# Minibinder swaps against the Ras-associating domain of phospholipase C epsilon

The target is the Ras-associating domain of 1-phosphatidylinositol 4,5-bisphosphate phosphodiesterase epsilon-1 from Caenorhabditis elegans. Its site consists of β-strands flanked by helices and loops.

Target sequence: QIFVLRITGAFADETAITVHSESGSTVKTVMQQALLNAGKNADQVEEYVLIEESLPAPSGEDPIEQRVLPLNEPIMDAVACWNGSMRRFVLRKKGS

Starting minibinder, 81 residues: QISIKELYKIAKKIGKILLKAVEDEKEKKKKAKIIKKNLKALKKLKDPKEYQRALKLMNIIANVAFDYLEKLDGSSVIPLN

This is the structural model for those sequences.
Amino acid sequence: QIFVLRITGAFADETAITVHSESGSTVKTVMQQALLNAGKNADQVEEYVLIEESLPAPSGEDPIEQRVLPLNEPIMDAVACWNGSMRRFVLRKKGS
Amino acid sequence: QISIKELYKIAKKIGKILLKAVEDEKEKKKKAKIIKKNLKALKKLKDPKEYQRALKLMNIIANVAFDYLEKLDGSSVIPLN
């Protein structure tokens, strides 16, 4: 089974990157594919973190909740834990 | 790395999912035009050297879908059957 994921935040033009992923793919695999899809070097995956974060409320008043995803976690296990809450993936370079 | 043919199939499924979700007929026709244009361009790519261009075309379709679905129900993941 294949999933398509939207990943934002990695690049200056703010264009979201689309990643296709199989069931059981780890966070690391998804990050590597995102780098490749963006024309970057997948060997640099350790320079990045993948973050899940809550979507901003329409009012903008609620704090944004964030969790850095462990590299070895299956990505769809993280999604299952959302339990219907609205979240997105952000790829961010460490120290930025 | 999957083939360009597989990217086309994925993009086509994403387009179907979006159009099923859009209820307004005017909006559906507008989005269908965008999807059809980009699928047609993607289907023409045969050379594996054009993989990055194929990804960009799929990403255009995916972004149209995610822009709508995110506003509808917060989706950032689309399961494909």
């Amino acid at each position: 089974q294949i999933f398509v994921l939207r990943i934002t935040g990695a690049f200056a033009d703010e264009t979201a990157i689309t990643v296709h992923s199989e069931s059981g793919s780890t966070v690391k695999t998804v990050m590597q594919q995102a780098l490749l899809n963006a024309g970057k070097n997948a060997d640099q995956v350790e320079e990045y973190v993948l973050i899940e974060e809550s979507l901003p409320a329409p009012s903008g008043e609620d704090p944004i909740e964030q969790r850095v995803l462990p590299l070895n976690e299956p990505i769809m296990d993280a999604v299952a834990c959302w339990n219907g809450s609205m979240r997105r993936f952000v790829l961010r370079k460490k120290g930025s | 790395q999957i083939s360009i043919k597989e990217l086309y199939k994925i993009a086509k499924k994403i387009g179907k999912i979006l159009l099923k979700a859009v209820e307004d007929e005017k909006e559906k026709k507008k989005k269908a035009k965008i999807i059809k244009k980009n699928l047609k361009a993607l289907k023409k790519l045969k050379d594996p050297k054009e993989y990055q261009r194929a990804l960009k075309l799929m990403n255009i379709i995916a972004n149209v879908a995610f822009d709508y679905l995110e506003k509808l129900d917060g989706s950032s993941v689309i399961p494909l059957n």

The binder's third helix lies across target Val4, Arg6 and Thr18, while its short strand and adjoining loops pair with the backbone of target Ile2, Val4 and Arg6. All structures and binding effects here are computed, and none has been tested experimentally. Each mutant is made from the working design, the best one so far.

## p.Gly74Val

Valine replaces binder Gly74, a loop residue that grazes target Leu55, Met86 and Arg87. Predicted binding after the swap is much weaker, so glycine stays. Valine keeps only a faint contact with Met86. The loop may need a backbone shape that glycine adopts more easily.

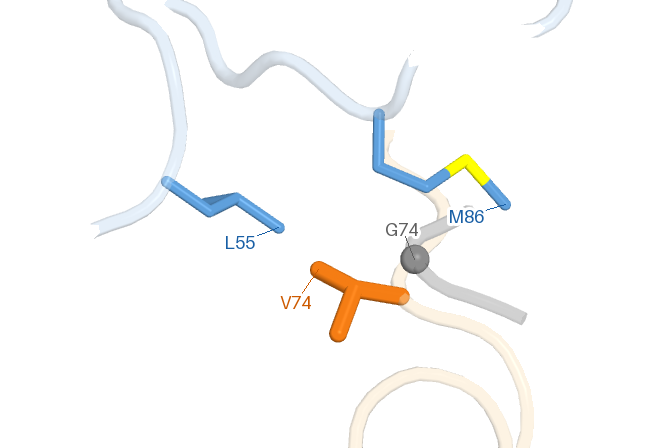
Close-up of p.Gly74Val, with the old residue gray, the new one orange, and target Leu55 and Met86 blue. Dashes in these pictures mark polar contacts in a single prediction; the description keeps to bonds found in a majority of the models.

## p.Asp73Phe

In the same binder loop, Asp73, which brushes target Met86, becomes phenylalanine. This mutant's modeled engagement with the target likely fades, and aspartate is kept. The ring finds no lasting partner on the target, so it probably adds hydrophobic surface without useful packing.

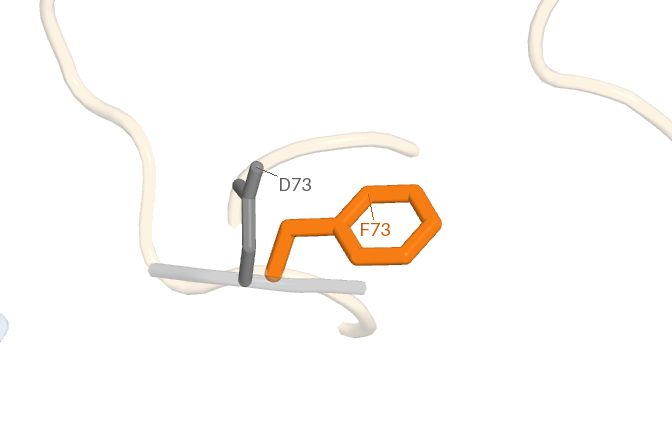
Close-up of p.Asp73Phe, with no target residue near enough to draw.

## p.Phe66Ser

Binder Phe66, in the third helix, rests against target Val4, Leu5 and Arg6 and is swapped for serine. With the working design as the baseline, this sharply lowers predicted affinity and is dropped. The mutant cannot be placed reliably on the target, so its contacts are unknown. Serine is plausibly too small and polar to replace the ring.

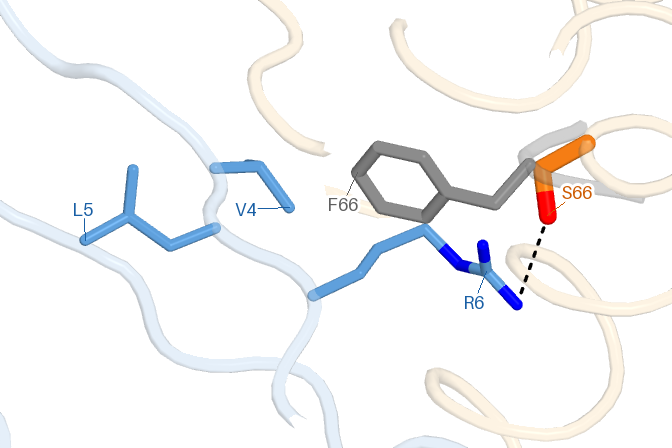
The p.Phe66Ser swap beside target Val4, Leu5 and Arg6.

## p.Ser76Thr

Threonine replaces binder loop residue Ser76, which pairs backbones with target Arg6, hydrogen-bonds to the Arg87 backbone and leans on Arg88. Carrying this swap, the mutant is predicted to be a stronger binder and becomes the working design. Threonine keeps all these contacts, and binder Asn63 gains a hydrogen bond to the target Ala16 backbone. Its branched side chain may steady the loop while preserving the hydroxyl.

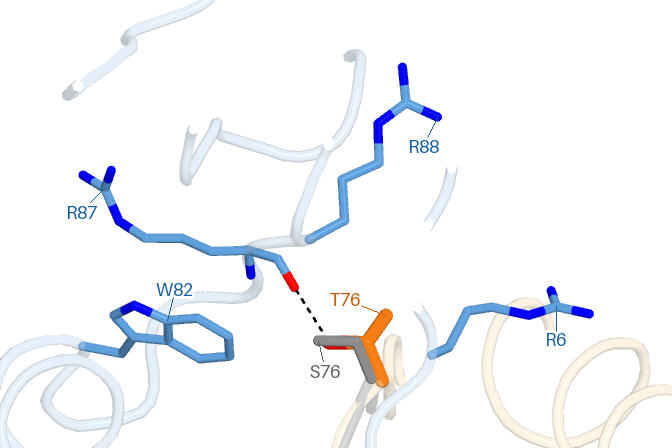
The p.Ser76Thr swap among target Arg6, Trp82, Arg87 and Arg88.

## p.Pro79Val

Pro79, in the binder's strand, lies against target Phe3 and becomes valine. Computed binding after the swap is weaker, so proline remains. Valine meets target Gln1 instead, and binder Met58 reaches target His20, but binder Asn59 and Asn63 lose their hydrogen bonds to the target Ala16 backbone. Proline's ring probably suits the aromatic face of Phe3 better.

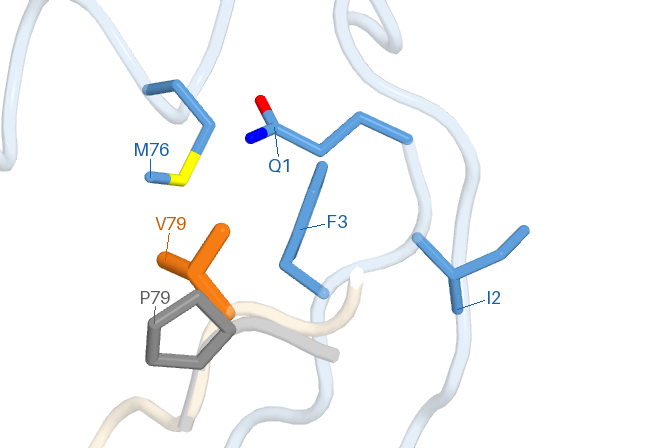
The p.Pro79Val swap with target Gln1, Ile2, Phe3 and Met76.

## p.Asn63Phe

Phenylalanine replaces Asn63, which hydrogen-bonds from the binder's third helix to target Arg6 and the Ala16 backbone. Modeled engagement likely fades steeply, and the swap is discarded. The ring only skims target Arg6, Thr15, Ala16 and Thr18, while binder Asn59 loses its bonds to Ala16 and Thr18. A bulky nonpolar group seems to disrupt this polar network.

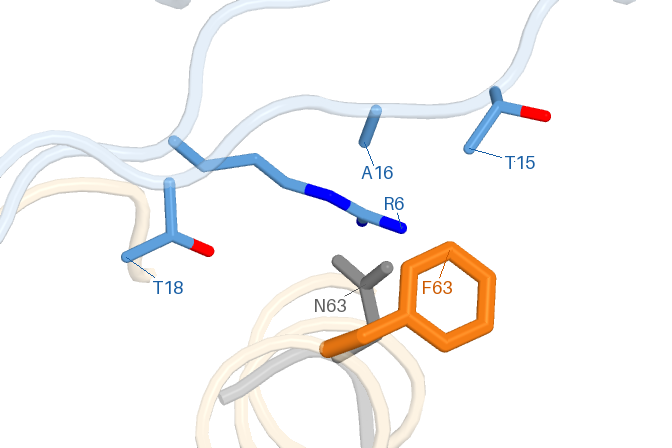
The p.Asn63Phe swap near target Arg6, Thr15, Ala16 and Thr18.

## p.Phe66Leu

Leucine takes the place of binder Phe66 over target Val4, Leu5 and Arg6. Relative to the working design, this greatly lowers expected affinity, so phenylalanine stays. Leucine reaches only Arg6. Binder Thr76 loses its backbone bond to Arg6 and its contact with target Arg88, and binder Val77 leaves target Trp82. Hydrophobicity alone appears insufficient here.

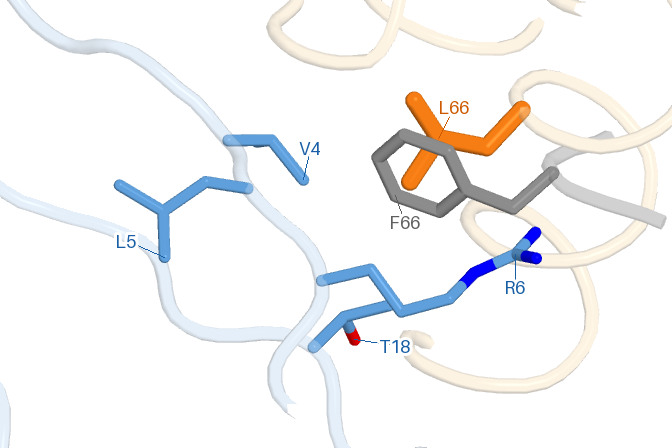
The p.Phe66Leu swap with target Val4, Leu5, Arg6 and Thr18.

## p.Thr76Gln

Binder Thr76, bonded to the backbones of target Arg6 and Arg87 and resting on Arg88, becomes glutamine. With this swap, the mutant is expected to be a weaker binder, and threonine is retained. Glutamine keeps the Arg6 and Arg88 contacts and touches target Trp82, which binder Val77 gives up. The Arg87 bond disappears, perhaps because the longer side chain overshoots it.

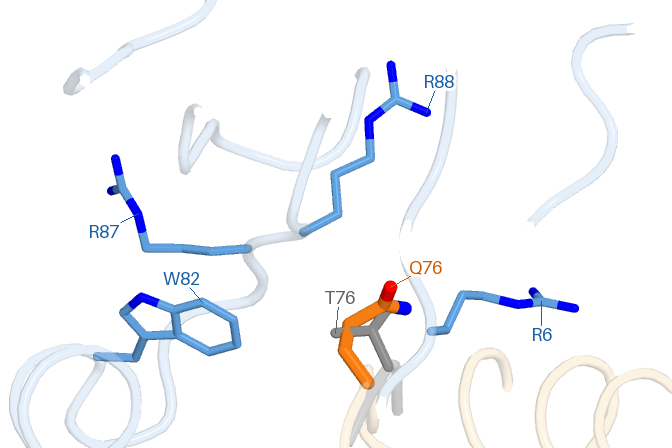
The p.Thr76Gln swap among target Arg6, Trp82, Arg87 and Arg88.

## p.Phe66Gln

Glutamine replaces the binder's Phe66 ring, which covers target Val4, Leu5 and Arg6. Predicted binding afterward is far weaker, and the working design stands. Glutamine merely grazes Arg6, while binder Thr76 and Val77 lose their packing against target Arg88 and Trp82, respectively. A flexible amide presumably cannot supply the ring's broad nonpolar surface.

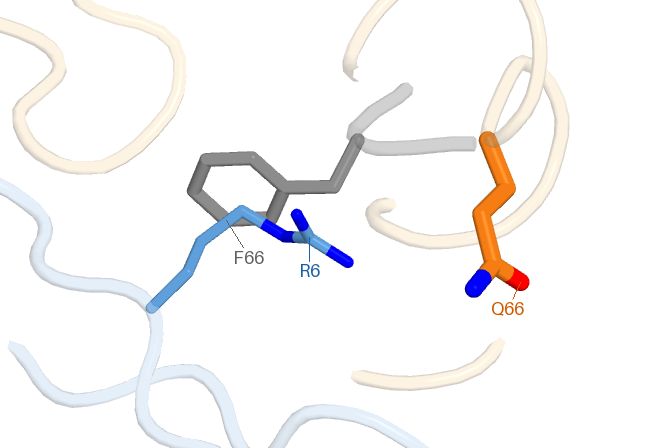
The p.Phe66Gln swap near target Arg6, with the old binder overlaid on the new pose.

## p.Ala62Gly

Ala62, in the binder's third helix, sits against target Thr18 and is swapped for glycine. Modeled engagement likely intensifies, and this mutant becomes the working design. Glycine hardly meets Thr18, but binder Leu55, Asn59 and Ile78 gain packing against target Leu36, Ile17 and Val4, respectively. Binder Asn59 loses a hydrogen bond to Thr18, and binder Asn63 one to target Arg6. Removing the methyl group may let the helix settle closer, outweighing those losses.

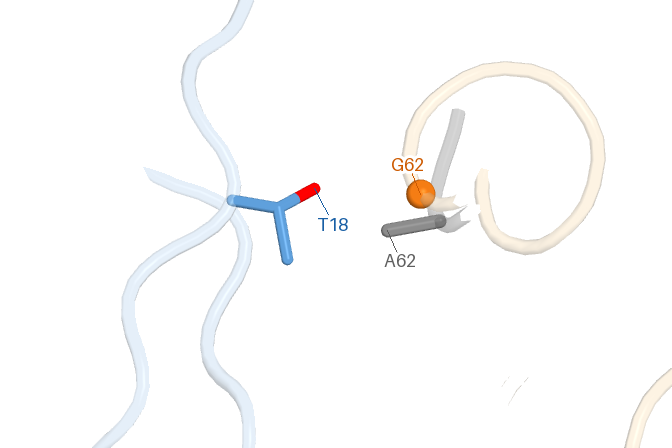
The p.Ala62Gly swap beside target Thr18.

## p.Gly62Tyr

Tyrosine replaces binder Gly62, which only brushes target Thr18. Against the working design, this lowers computed affinity, so glycine is kept. Tyrosine contacts target Val4, Thr18 and His20 and hydrogen-bonds to His20, which binder Met58 also reaches. The hydrogen bonds lost with glycine return, but the packing gained with it vanishes, suggesting that the ring props the helix away.

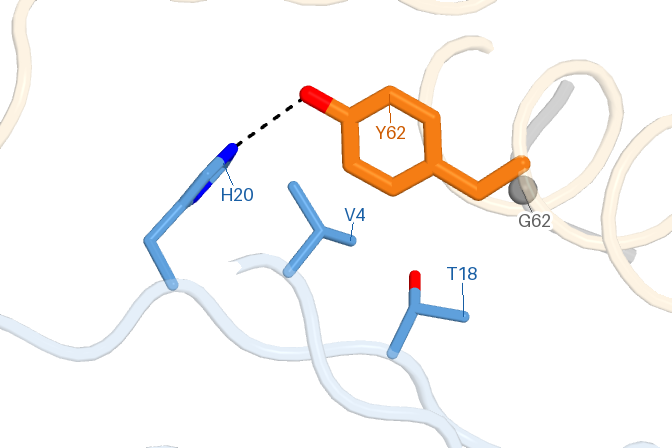
The p.Gly62Tyr swap with target Val4, Thr18 and His20.

## p.Phe66Ile

Binder Phe66, seated on target Val4, Leu5 and Arg6, becomes isoleucine. Carrying this swap, the mutant is predicted to be a much weaker binder and is set aside. Isoleucine retains only Arg6. Binder Asn59 regains a bond to target Thr18, but binder Thr76 and Ile78 lose packing against target Arg88 and Val4. The branched side chain probably lacks the ring's reach.

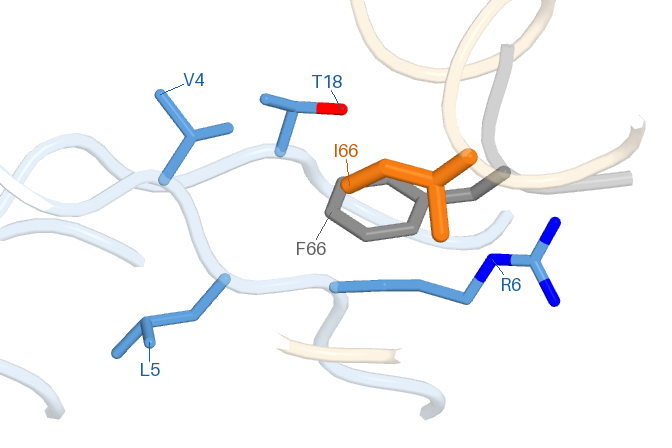
The p.Phe66Ile swap beside target Val4, Leu5, Arg6 and Thr18.

## p.Phe66Thr

Threonine stands in for binder Phe66 at the patch formed by target Val4, Leu5 and Arg6. Expected binding after the swap is far weaker, so phenylalanine remains. Threonine hydrogen-bonds to Arg6, and binder Thr76 gains target Trp82 and Phe89. However, binder Asp67 and Glu70 lose their salt bridges to Arg6, and Glu70 leaves target Leu55. The ring may help align the helix over this patch.

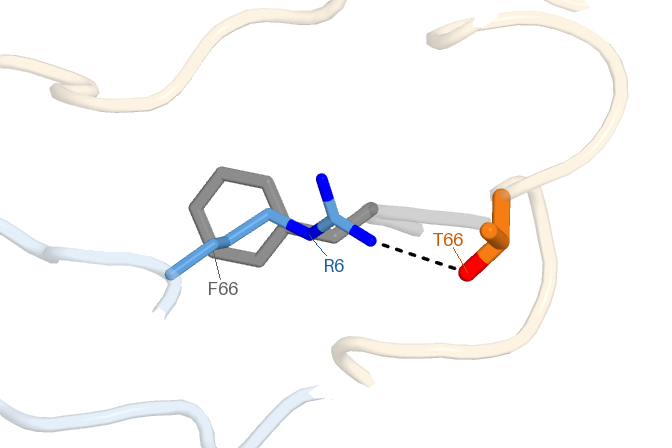
The p.Phe66Thr swap near target Arg6, with the old binder overlaid on the new pose.

## p.Thr76Asp

Aspartate replaces binder Thr76, which holds the target Arg6 and Arg87 backbones and touches Arg88. Modeled engagement likely fades markedly, and threonine stays. Aspartate keeps the Arg6 backbone bond, lies against Arg6 and Arg88, and forms a salt bridge with Arg6. The Arg87 bond is lost, and binder Leu55, Glu70 and Val77 part from target Leu36, Leu55 and Trp82, respectively. Charge pairing apparently cannot replace threonine's fit.

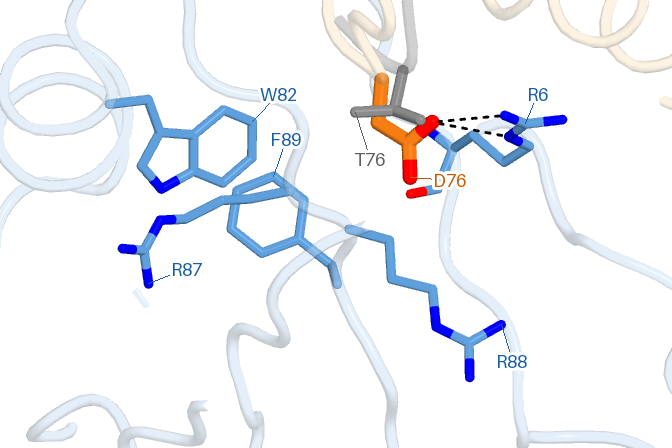
The p.Thr76Asp swap among target Arg6, Trp82, Arg87, Arg88 and Phe89.

## p.Gly74Glu

Binder Gly74, in light contact with target Leu55, Met86 and Arg87, becomes glutamate. Compared with the working design, this lowers predicted affinity and is not kept. Glutamate only skims Met86. Binder Gln1, Asn59 and Asn63 gain contacts with target Leu36, Asn37 and Arg6, but Asn59 loses the target Ala16 backbone and binder Glu70 loses target Leu55. As with valine, a side chain may strain the loop.

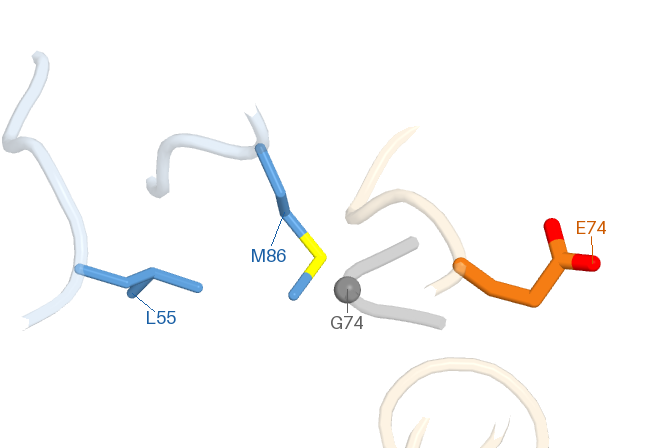
The p.Gly74Glu swap with target Leu55 and Met86.

## p.Thr76Phe

Phenylalanine replaces binder Thr76 at its contacts with target Arg6, Arg87 and Arg88. Bearing this swap, the mutant is expected to be a far weaker binder, so threonine is retained. The Arg6 backbone bond survives, the ring meets target Arg6, Leu55 and Arg88, and binder Asn63 bonds to Arg6 again. Yet the Arg87 bond goes, and binder Glu70 and Val77 lose target Leu55 and Trp82. The ring lacks a hydroxyl and probably crowds its neighbors.

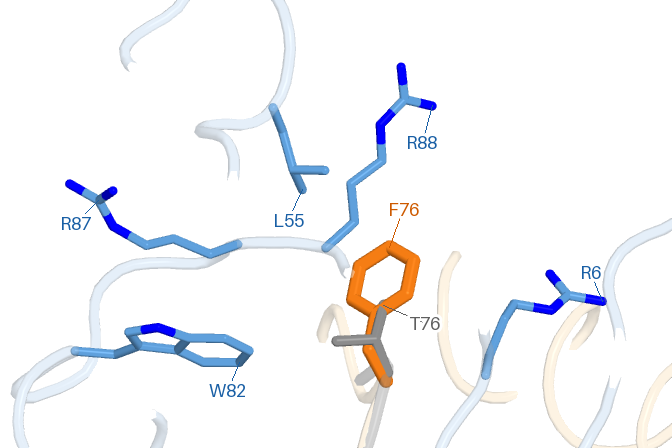
The p.Thr76Phe swap among target Arg6, Leu55, Trp82, Arg87 and Arg88.

## The final design: p.Ala62Gly and p.Ser76Thr

The best design carries both swaps and is predicted to bind much more strongly than the start.

Final sequence: QISIKELYKIAKKIGKILLKAVEDEKEKKKKAKIIKKNLKALKKLKDPKEYQRALKLMNIIGNVAFDYLEKLDGSTVIPLN

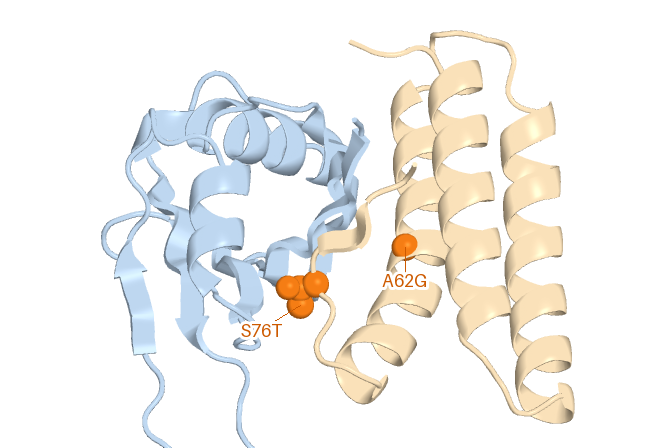
The whole final complex, with the target pale blue, the binder pale orange and the changed side chains as orange spheres.

## What this target wants

The predictions favor phenylalanine at binder position 66, spanning target Val4, Leu5 and Arg6, with aliphatic and polar replacements all faring much worse. At binder position 76 they favor threonine, which bonds to the target Arg87 backbone, over serine and over longer, acidic or aromatic side chains. Elsewhere on the binder they prefer glycine at 62 and 74, asparagine at 63 and proline at 79, and they disfavor the aromatic rings tried at 62, 63 and 73.

The modeled interface also relies on binder positions left unvaried: acidic Asp67 and Glu70 at target Arg6, polar Asn59 along target Ala16 to Thr18, hydrophobic Val77 against target Leu5, Met76, Val79 and Trp82, and Ile78 and Leu80 pairing with the target strand. Extra contacts at one position are best avoided when they cost packing across the rest of the site.